# Reshaping a minibinder for ribosomal protein uL11

The starting design is a 63-residue minibinder that lays two helices against the large ribosomal subunit protein uL11 of Thermobifida fusca.

Target sequence: MPPKKKLAAVVKVQLPAGQATPAPPVGTALGPHGVNIMEFCKQYNAATESQRGNIIPVEISIYEDRSFSFVTKTPPAPALILKAAGLEKGASTPSRSVAGSITRDQVREIAQTKLPDLNTTSLEAAEKIIAGTARSMGIEVK

Starting design: PSYEELMEIYNELRREAFEAARRYGIDSPEFRRIDEIYLRIATRAWRLYEREEREERERRRRR

On the binder's first helix, Tyr10 hydrogen-bonds to target Asn36 and the backbone of target Ile37 and Met38, while Arg14 bonds to the backbone of target Gly34. On the second, Trp46 nestles among target Thr21, Pro22, Met38, Cys41 and Lys42. Near the turn between them, binder Ile26 and Phe31 rest on target Pro32.

Each step makes replacements in the working design, the best binder so far. Residues belong to the binder unless identified as the target's. All structures and outcomes here are computed, not measured.

## Step 1: Tyr10Phe and Arg14Tyr

If Tyr10Phe and Arg14Tyr are made, predicted binding is far poorer. The variant has no reliable placement on the target, so only the old contacts offer clues. Phenylalanine lacks Tyr10's hydrogen-bonding hydroxyl, and tyrosine probably cannot reproduce Arg14's bond to target Gly34. The starting design stays.

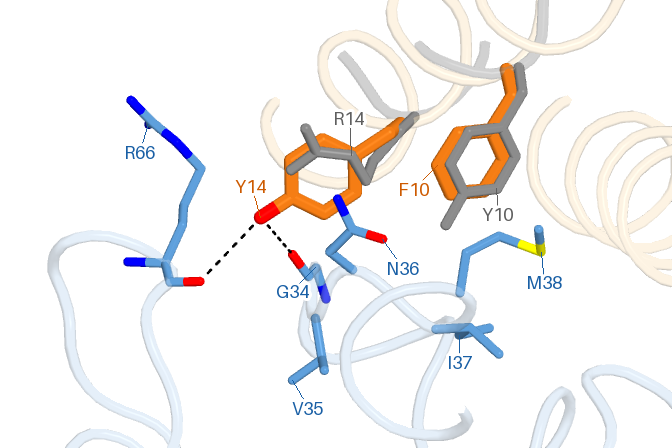
Arg14Tyr and Tyr10Phe near target Gly34 to Met38, with old side chains gray, new ones orange and target residues blue. In every panel, a dashed line is a polar contact in that particular model; the text goes by what most predictions agree on, which may be fewer bonds.

## Step 2: Arg15Glu and Glu36Ala

In modelled binding, the Arg15Glu and Glu36Ala variant is improved. Arg15 has no lasting target contact, whereas Glu15 forms a salt bridge with target Arg66, whose positive charge now also lies near binder Arg14. Position 36 has no stable contact before or after, so the bridge is the likelier explanation, though it is not tested alone. Both replacements enter the working design.

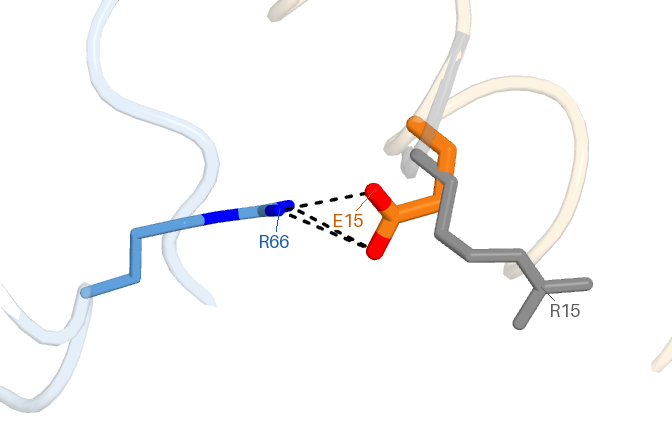
Arg15Glu beside target Arg66.

## Step 3: Arg14Ser, Glu15Trp and Trp46Gln

Together, Arg14Ser, Glu15Trp and Trp46Gln are predicted to weaken binding greatly. No dependable complex emerges. Serine is probably too short to reach target Gly34, tryptophan cannot form the salt bridge, and glutamine lacks Trp46's broad packing face. All are discarded.

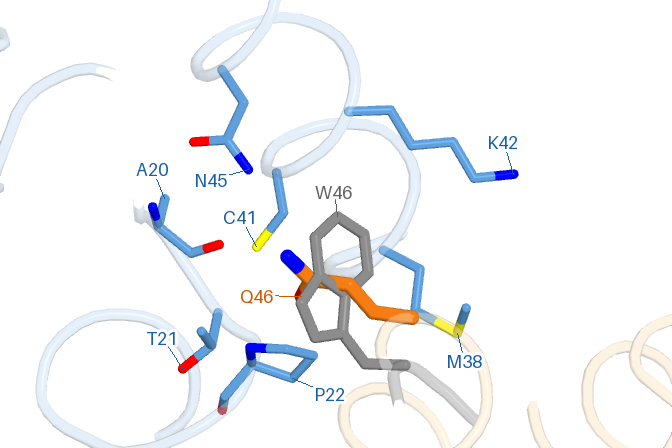
Trp46Gln, overlaid on the earlier design's pose, near target Pro22, Met38 and Lys42.

## Step 4: Glu15Lys and Leu39Phe

Swapping in Glu15Lys and Leu39Phe is expected to leave a much weaker binder. Its position on the target is uncertain. Lysine puts a positive charge where glutamate pairs with target Arg66, yet the starting design docks with arginine there. Phenylalanine may therefore contribute by crowding Leu39's seat on target Gly27 and Thr28. Neither is kept.

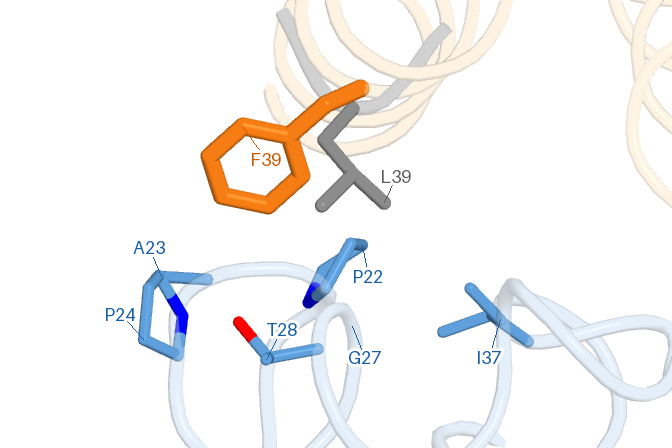
Leu39Phe beside target Gly27 and Thr28.

## Step 5: Arg14Thr, Ala21Leu and Trp46Tyr

With Arg14Thr, Ala21Leu and Trp46Tyr, binding is expected to be far poorer. The variant finds no convincing fit. Threonine lacks arginine's reach, leucine may be too large where Ala21 meets target Pro32, and tyrosine offers less ring surface than tryptophan. The working design stands.

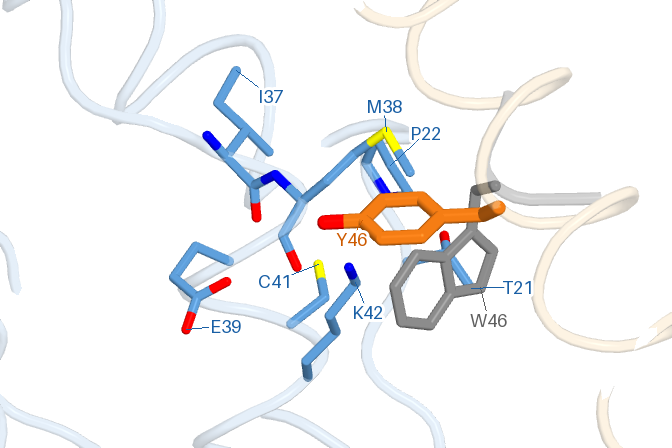
Trp46Tyr, overlaid on the earlier design's pose, near target Pro22, Met38 and Cys41.

## Step 6: Tyr10Pro, Arg14Met and Phe18Leu

In predicted binding, the Tyr10Pro, Arg14Met and Phe18Leu variant is severely impaired. It cannot be placed with confidence. Proline tends to break helices, methionine's side chain cannot donate a hydrogen bond, and leucine may cover less of target His33, Gly34 and Arg66 than Phe18 does. None is retained.

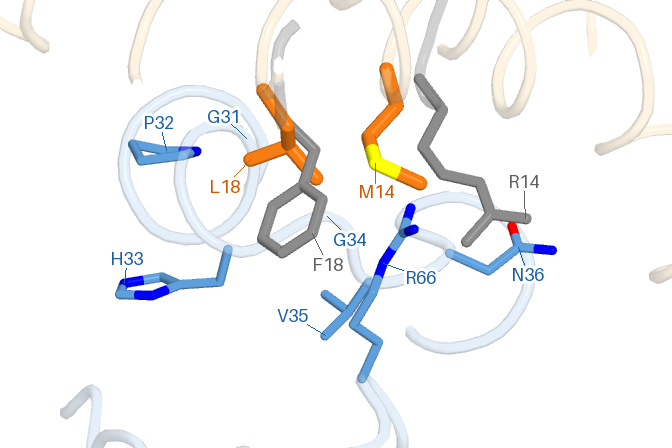
Arg14Met and Phe18Leu, overlaid on the earlier design's pose, near target His33, Gly34 and Arg66.

## Step 7: Ala21Lys, Leu39Phe and Ala45Ile

Ala21Lys, Leu39Phe and Ala45Ile are predicted to weaken binding sharply. The docking is unresolved, but crowding is a plausible cause. Each enlarges a side chain already touching the target: Ala21 at target Pro32, Leu39 at target Gly27 and Thr28, and Ala45 at target Met38. The variant is set aside.

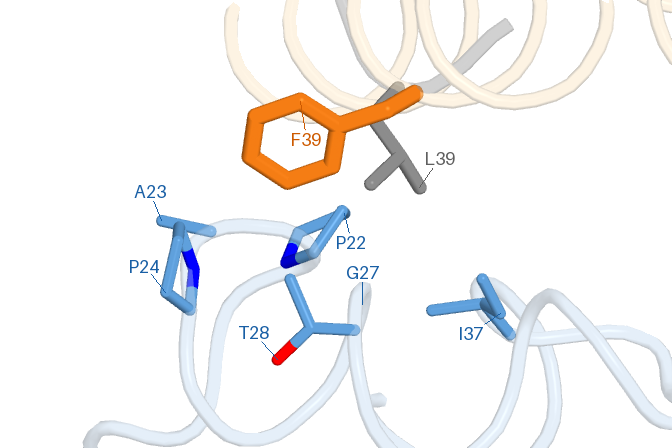
Leu39Phe near target Pro22, Gly27 and Thr28.

## Step 8: Leu39Met and Thr43Met

Swapping in Leu39Met and Thr43Met is expected to give a stronger binder. Thr43 only grazes target Pro22 and Ala23, while Met43 lies against both and reaches target Thr21. Met39 keeps leucine's contact with target Gly27 but gives up target Thr28.

Long, flexible methionine may mould itself to this target loop. The gain apparently outweighs a cost at Tyr10, which loses its contacts with target Asn36 and its bond to the backbone of target Met38. Both replacements are carried forward.

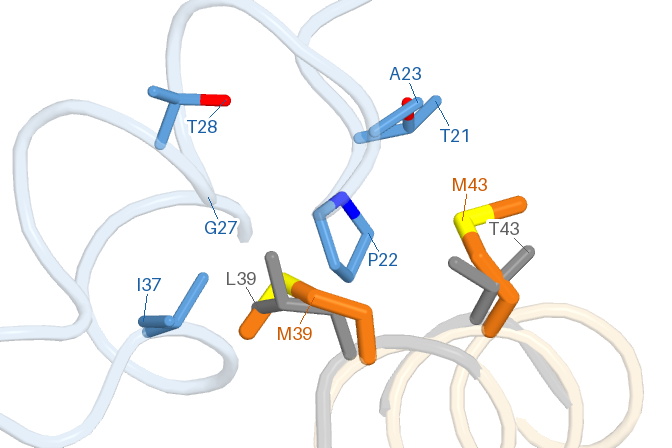
Leu39Met and Thr43Met near target Thr21, Pro22, Ala23 and Gly27.

## Step 9: Tyr10Leu and Trp46Asn

If Tyr10Leu and Trp46Asn are made, computed binding is much poorer. No trustworthy arrangement results. Leucine cannot keep Tyr10's bond to the backbone of target Ile37, and small, polar asparagine probably leaves much of Trp46's space empty. Both are dropped.

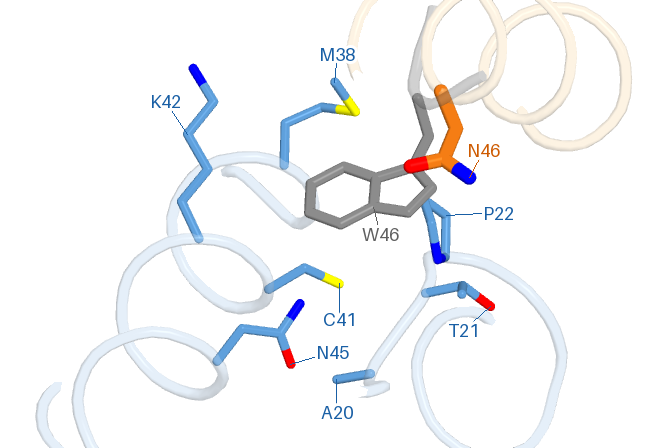
Trp46Asn, overlaid on the earlier design's pose, near target Pro22, Met38 and Lys42.

## Step 10: Arg14Gln, Phe18Asp and Tyr49Lys

The Arg14Gln, Phe18Asp and Tyr49Lys variant is heavily impaired in modelled binding. Its contacts cannot be read reliably. Glutamine is shorter than arginine, aspartate replaces a packing ring with a charge that is costly to bury, and lysine may repel target Lys42, on which Tyr49 rests. The working design is unchanged.

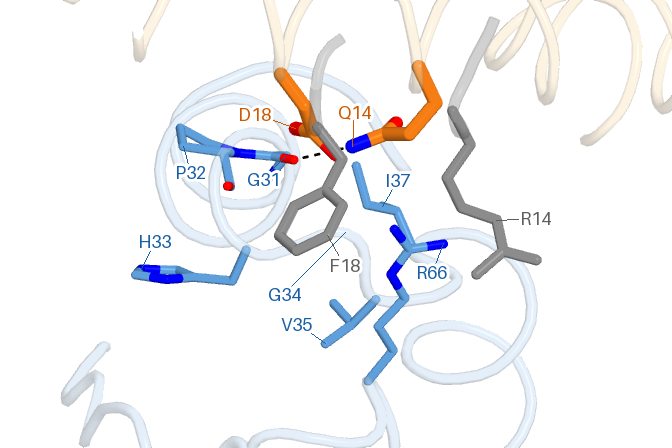
Arg14Gln and Phe18Asp near target His33, Gly34 and Arg66.

## Step 11: Met7Tyr and Arg14Tyr

Met7Tyr and Arg14Tyr are predicted to weaken binding drastically. No clear docking position emerges. Rigid rings may fit badly where flexible Met7 touches target Met38 and Arg14 runs along target Gly34, Val35 and Asn36. Neither goes forward.

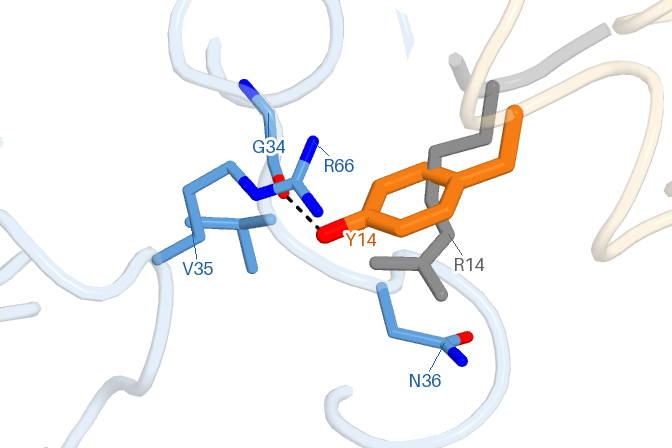
Arg14Tyr beside target Gly34, Val35 and Asn36.

## Step 12: Tyr3Glu and Arg14Asn

Introducing Tyr3Glu and Arg14Asn is expected to leave a far weaker binder. Its placement is doubtful. Tyr3 hydrogen-bonds to target Lys42 in the working design, and glutamate could in principle pair with that lysine. Suspicion thus falls more on asparagine's short reach toward target Gly34, though the effects are not separated. Both are discarded.

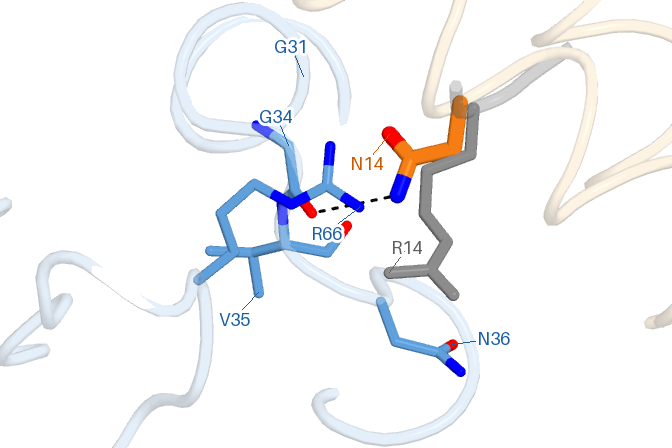
Arg14Asn near target Gly34, Asn36 and Arg66.

## Step 13: Arg14His and Ala42Phe

With Arg14His and Ala42Phe, predicted binding is far poorer. The complex is again ill defined. Histidine can donate a hydrogen bond but may fall short of target Gly34, while phenylalanine may collide with target Pro22, which Ala42 already touches. The working design stays.

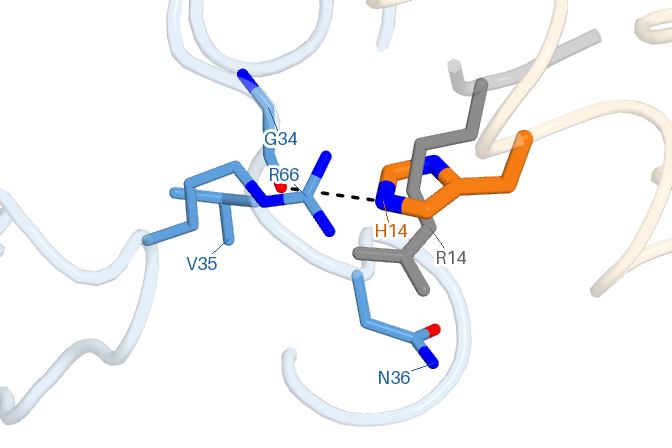
Arg14His near target Gly34, Asn36 and Arg66.

## Step 14: Tyr38Phe and Ala42Leu

In computed binding, the Tyr38Phe and Ala42Leu variant is impaired. Phe38 keeps tyrosine's contact with target Ile37, and Leu42 extends beyond target Pro22 to target Ile37 and Met38. Tyr10 regains its bond to target Asn36 but no longer leans on target Met38. These contacts do not clearly explain the decline, and they show that touching more of the target need not help. Neither replacement is kept.

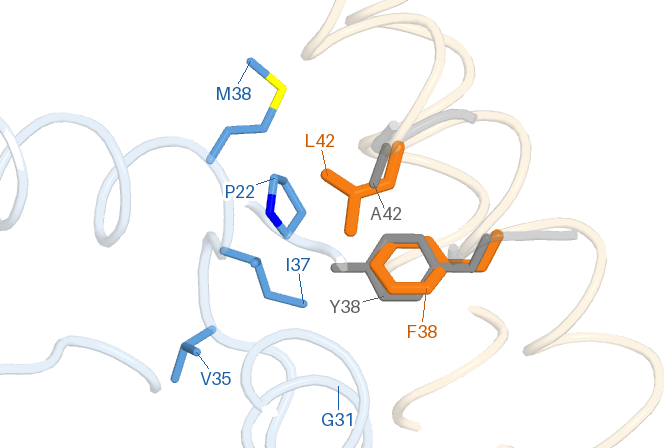
Ala42Leu and Tyr38Phe near target Pro22, Ile37 and Met38.

## Step 15: Trp46Met and Tyr49Glu

Trp46Met and Tyr49Glu are predicted to weaken binding greatly. Met46 still touches target Pro22 and Cys41 but loses target Thr21, Met38 and Lys42. Glu49 trades packing against target Lys42 for a salt bridge with it. Hydrogen bonds also appear from Tyr10 to target Asn36 and from Tyr38 to the backbone of target Val35. These polar gains seemingly cannot repay the lost aromatic packing, and the variant is dropped.

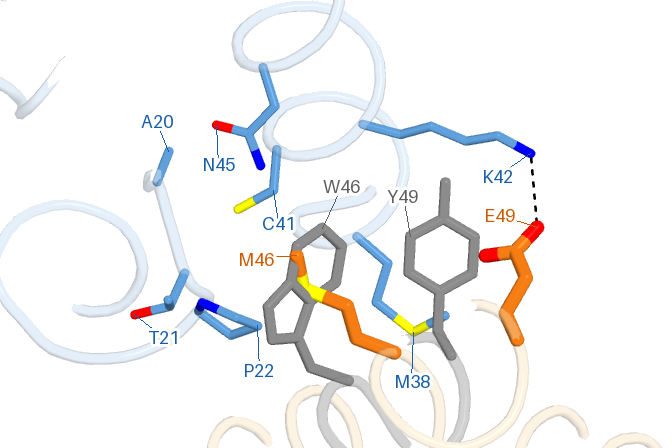
Trp46Met and Tyr49Glu near target Pro22, Cys41 and Lys42.

## Step 16: Phe18Ile, Phe31Lys and Tyr38Glu

Swapping in Phe18Ile, Phe31Lys and Tyr38Glu is expected to give a weaker binder. Ile18 loses target His33, Lys31 merely brushes target Gly31 and Pro32, and Glu38 lets go of target Ile37. Glu15's salt bridge and Ala21's contact with target Pro32 also vanish, suggesting that this whole end of the interface loosens. None is retained.

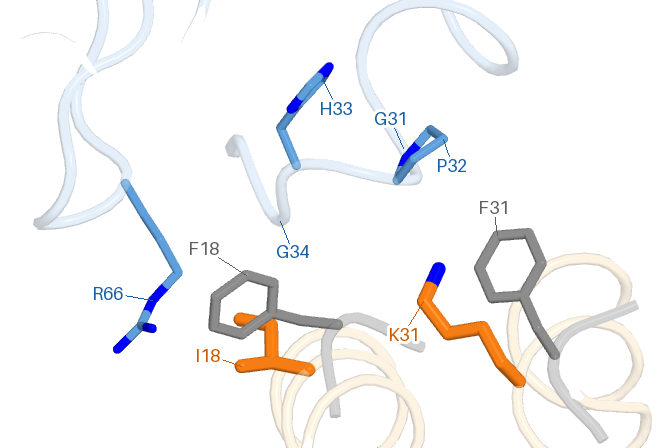
Phe18Ile and Phe31Lys near target Pro32, His33 and Arg66.

## Step 17: Glu8Val, Arg22Gln and Asp35Phe

If Glu8Val, Arg22Gln and Asp35Phe are made, binding is predicted to be better. Asp35 has no stable target contact, but Phe35 lies across target Gly27, Thr28 and Gly31. Glycines leave a helix's backbone exposed, which plausibly suits a flat ring. Tyr10 also recovers its bonds to target Asn36 and the backbone of target Met38.

Positions 8 and 22 make no lasting contact before or after, so Phe35 is the likeliest contributor, although no variant isolates it. All three join the working design.

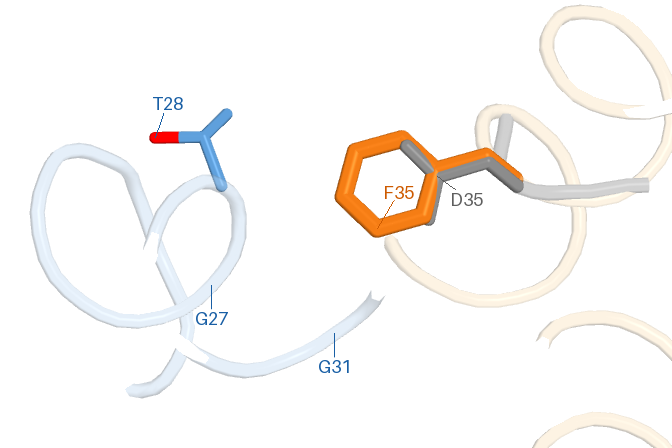
Asp35Phe beside target Gly27, Thr28 and Gly31.

## Step 18: Glu15Arg, Phe35His and Met39Leu

In predicted binding, the Glu15Arg, Phe35His and Met39Leu variant is impaired. Arg15 forfeits the salt bridge with target Arg66. His35 still touches target Thr28 and Gly31 and hydrogen-bonds to the backbone of target Gly27, a residue that Leu39 contacts just as Met39 does. The lost bridge, perhaps with the more polar ring, probably outweighs the new bond. The working design stands.

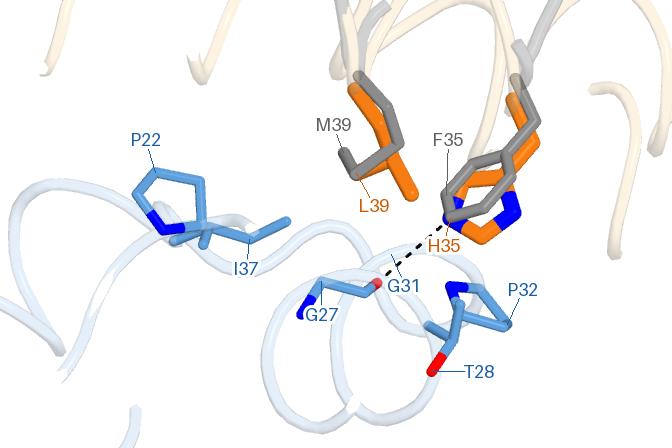
Phe35His and Met39Leu near target Gly27, Thr28 and Gly31.

## The resulting design

The best design comes from step 17 and is predicted to bind far better than the start, with a confidently modelled interface. It carries Glu8Val, Arg15Glu, Arg22Gln, Asp35Phe, Glu36Ala, Leu39Met and Thr43Met.

Final sequence: PSYEELMVIYNELREEAFEAAQRYGIDSPEFRRIFAIYMRIAMRAWRLYEREEREERERRRRR

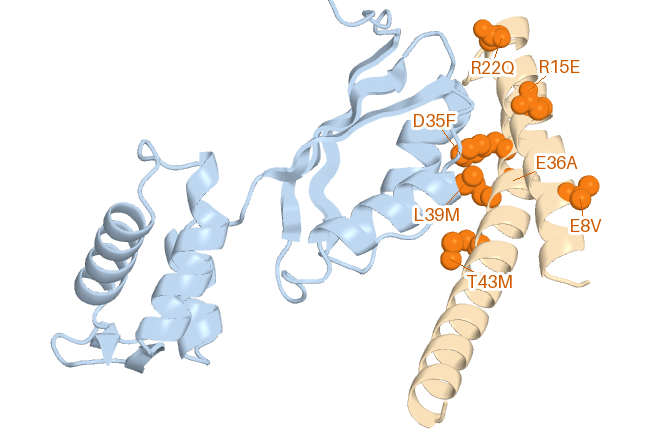
The final complex, with the target pale blue, the binder pale orange and side chains that differ from the start as orange spheres.

## What this target wants from a binder

Because replacements always come in groups, preferences at single positions are inferences. On the first helix, the predictions favor hydrogen-bond donors that reach the target backbone: tyrosine at 10 for target Ile37 and Met38, and arginine at 14 for target Gly34. Every variant lacking either fares far worse. They also favor an acid at 15 opposite target Arg66, and phenylalanine at 18 over target His33 and Gly34.

On the second helix, they favor broad nonpolar packing, above all tryptophan at 46 between target Pro22 and Met38. Aromatic rings suit 31, 35, 38 and 49, facing target Pro32, the Gly27 to Gly31 stretch, Ile37 and Lys42 respectively. Flexible methionines suit 39 and 43, and small alanines suit the close approaches at 21, 42 and 45.

The predictions argue against enlarging those alanines, putting phenylalanine at 39, placing a positive charge at 15, or trading interface rings for smaller or charged side chains, even when a new salt bridge or hydrogen bond comes in return.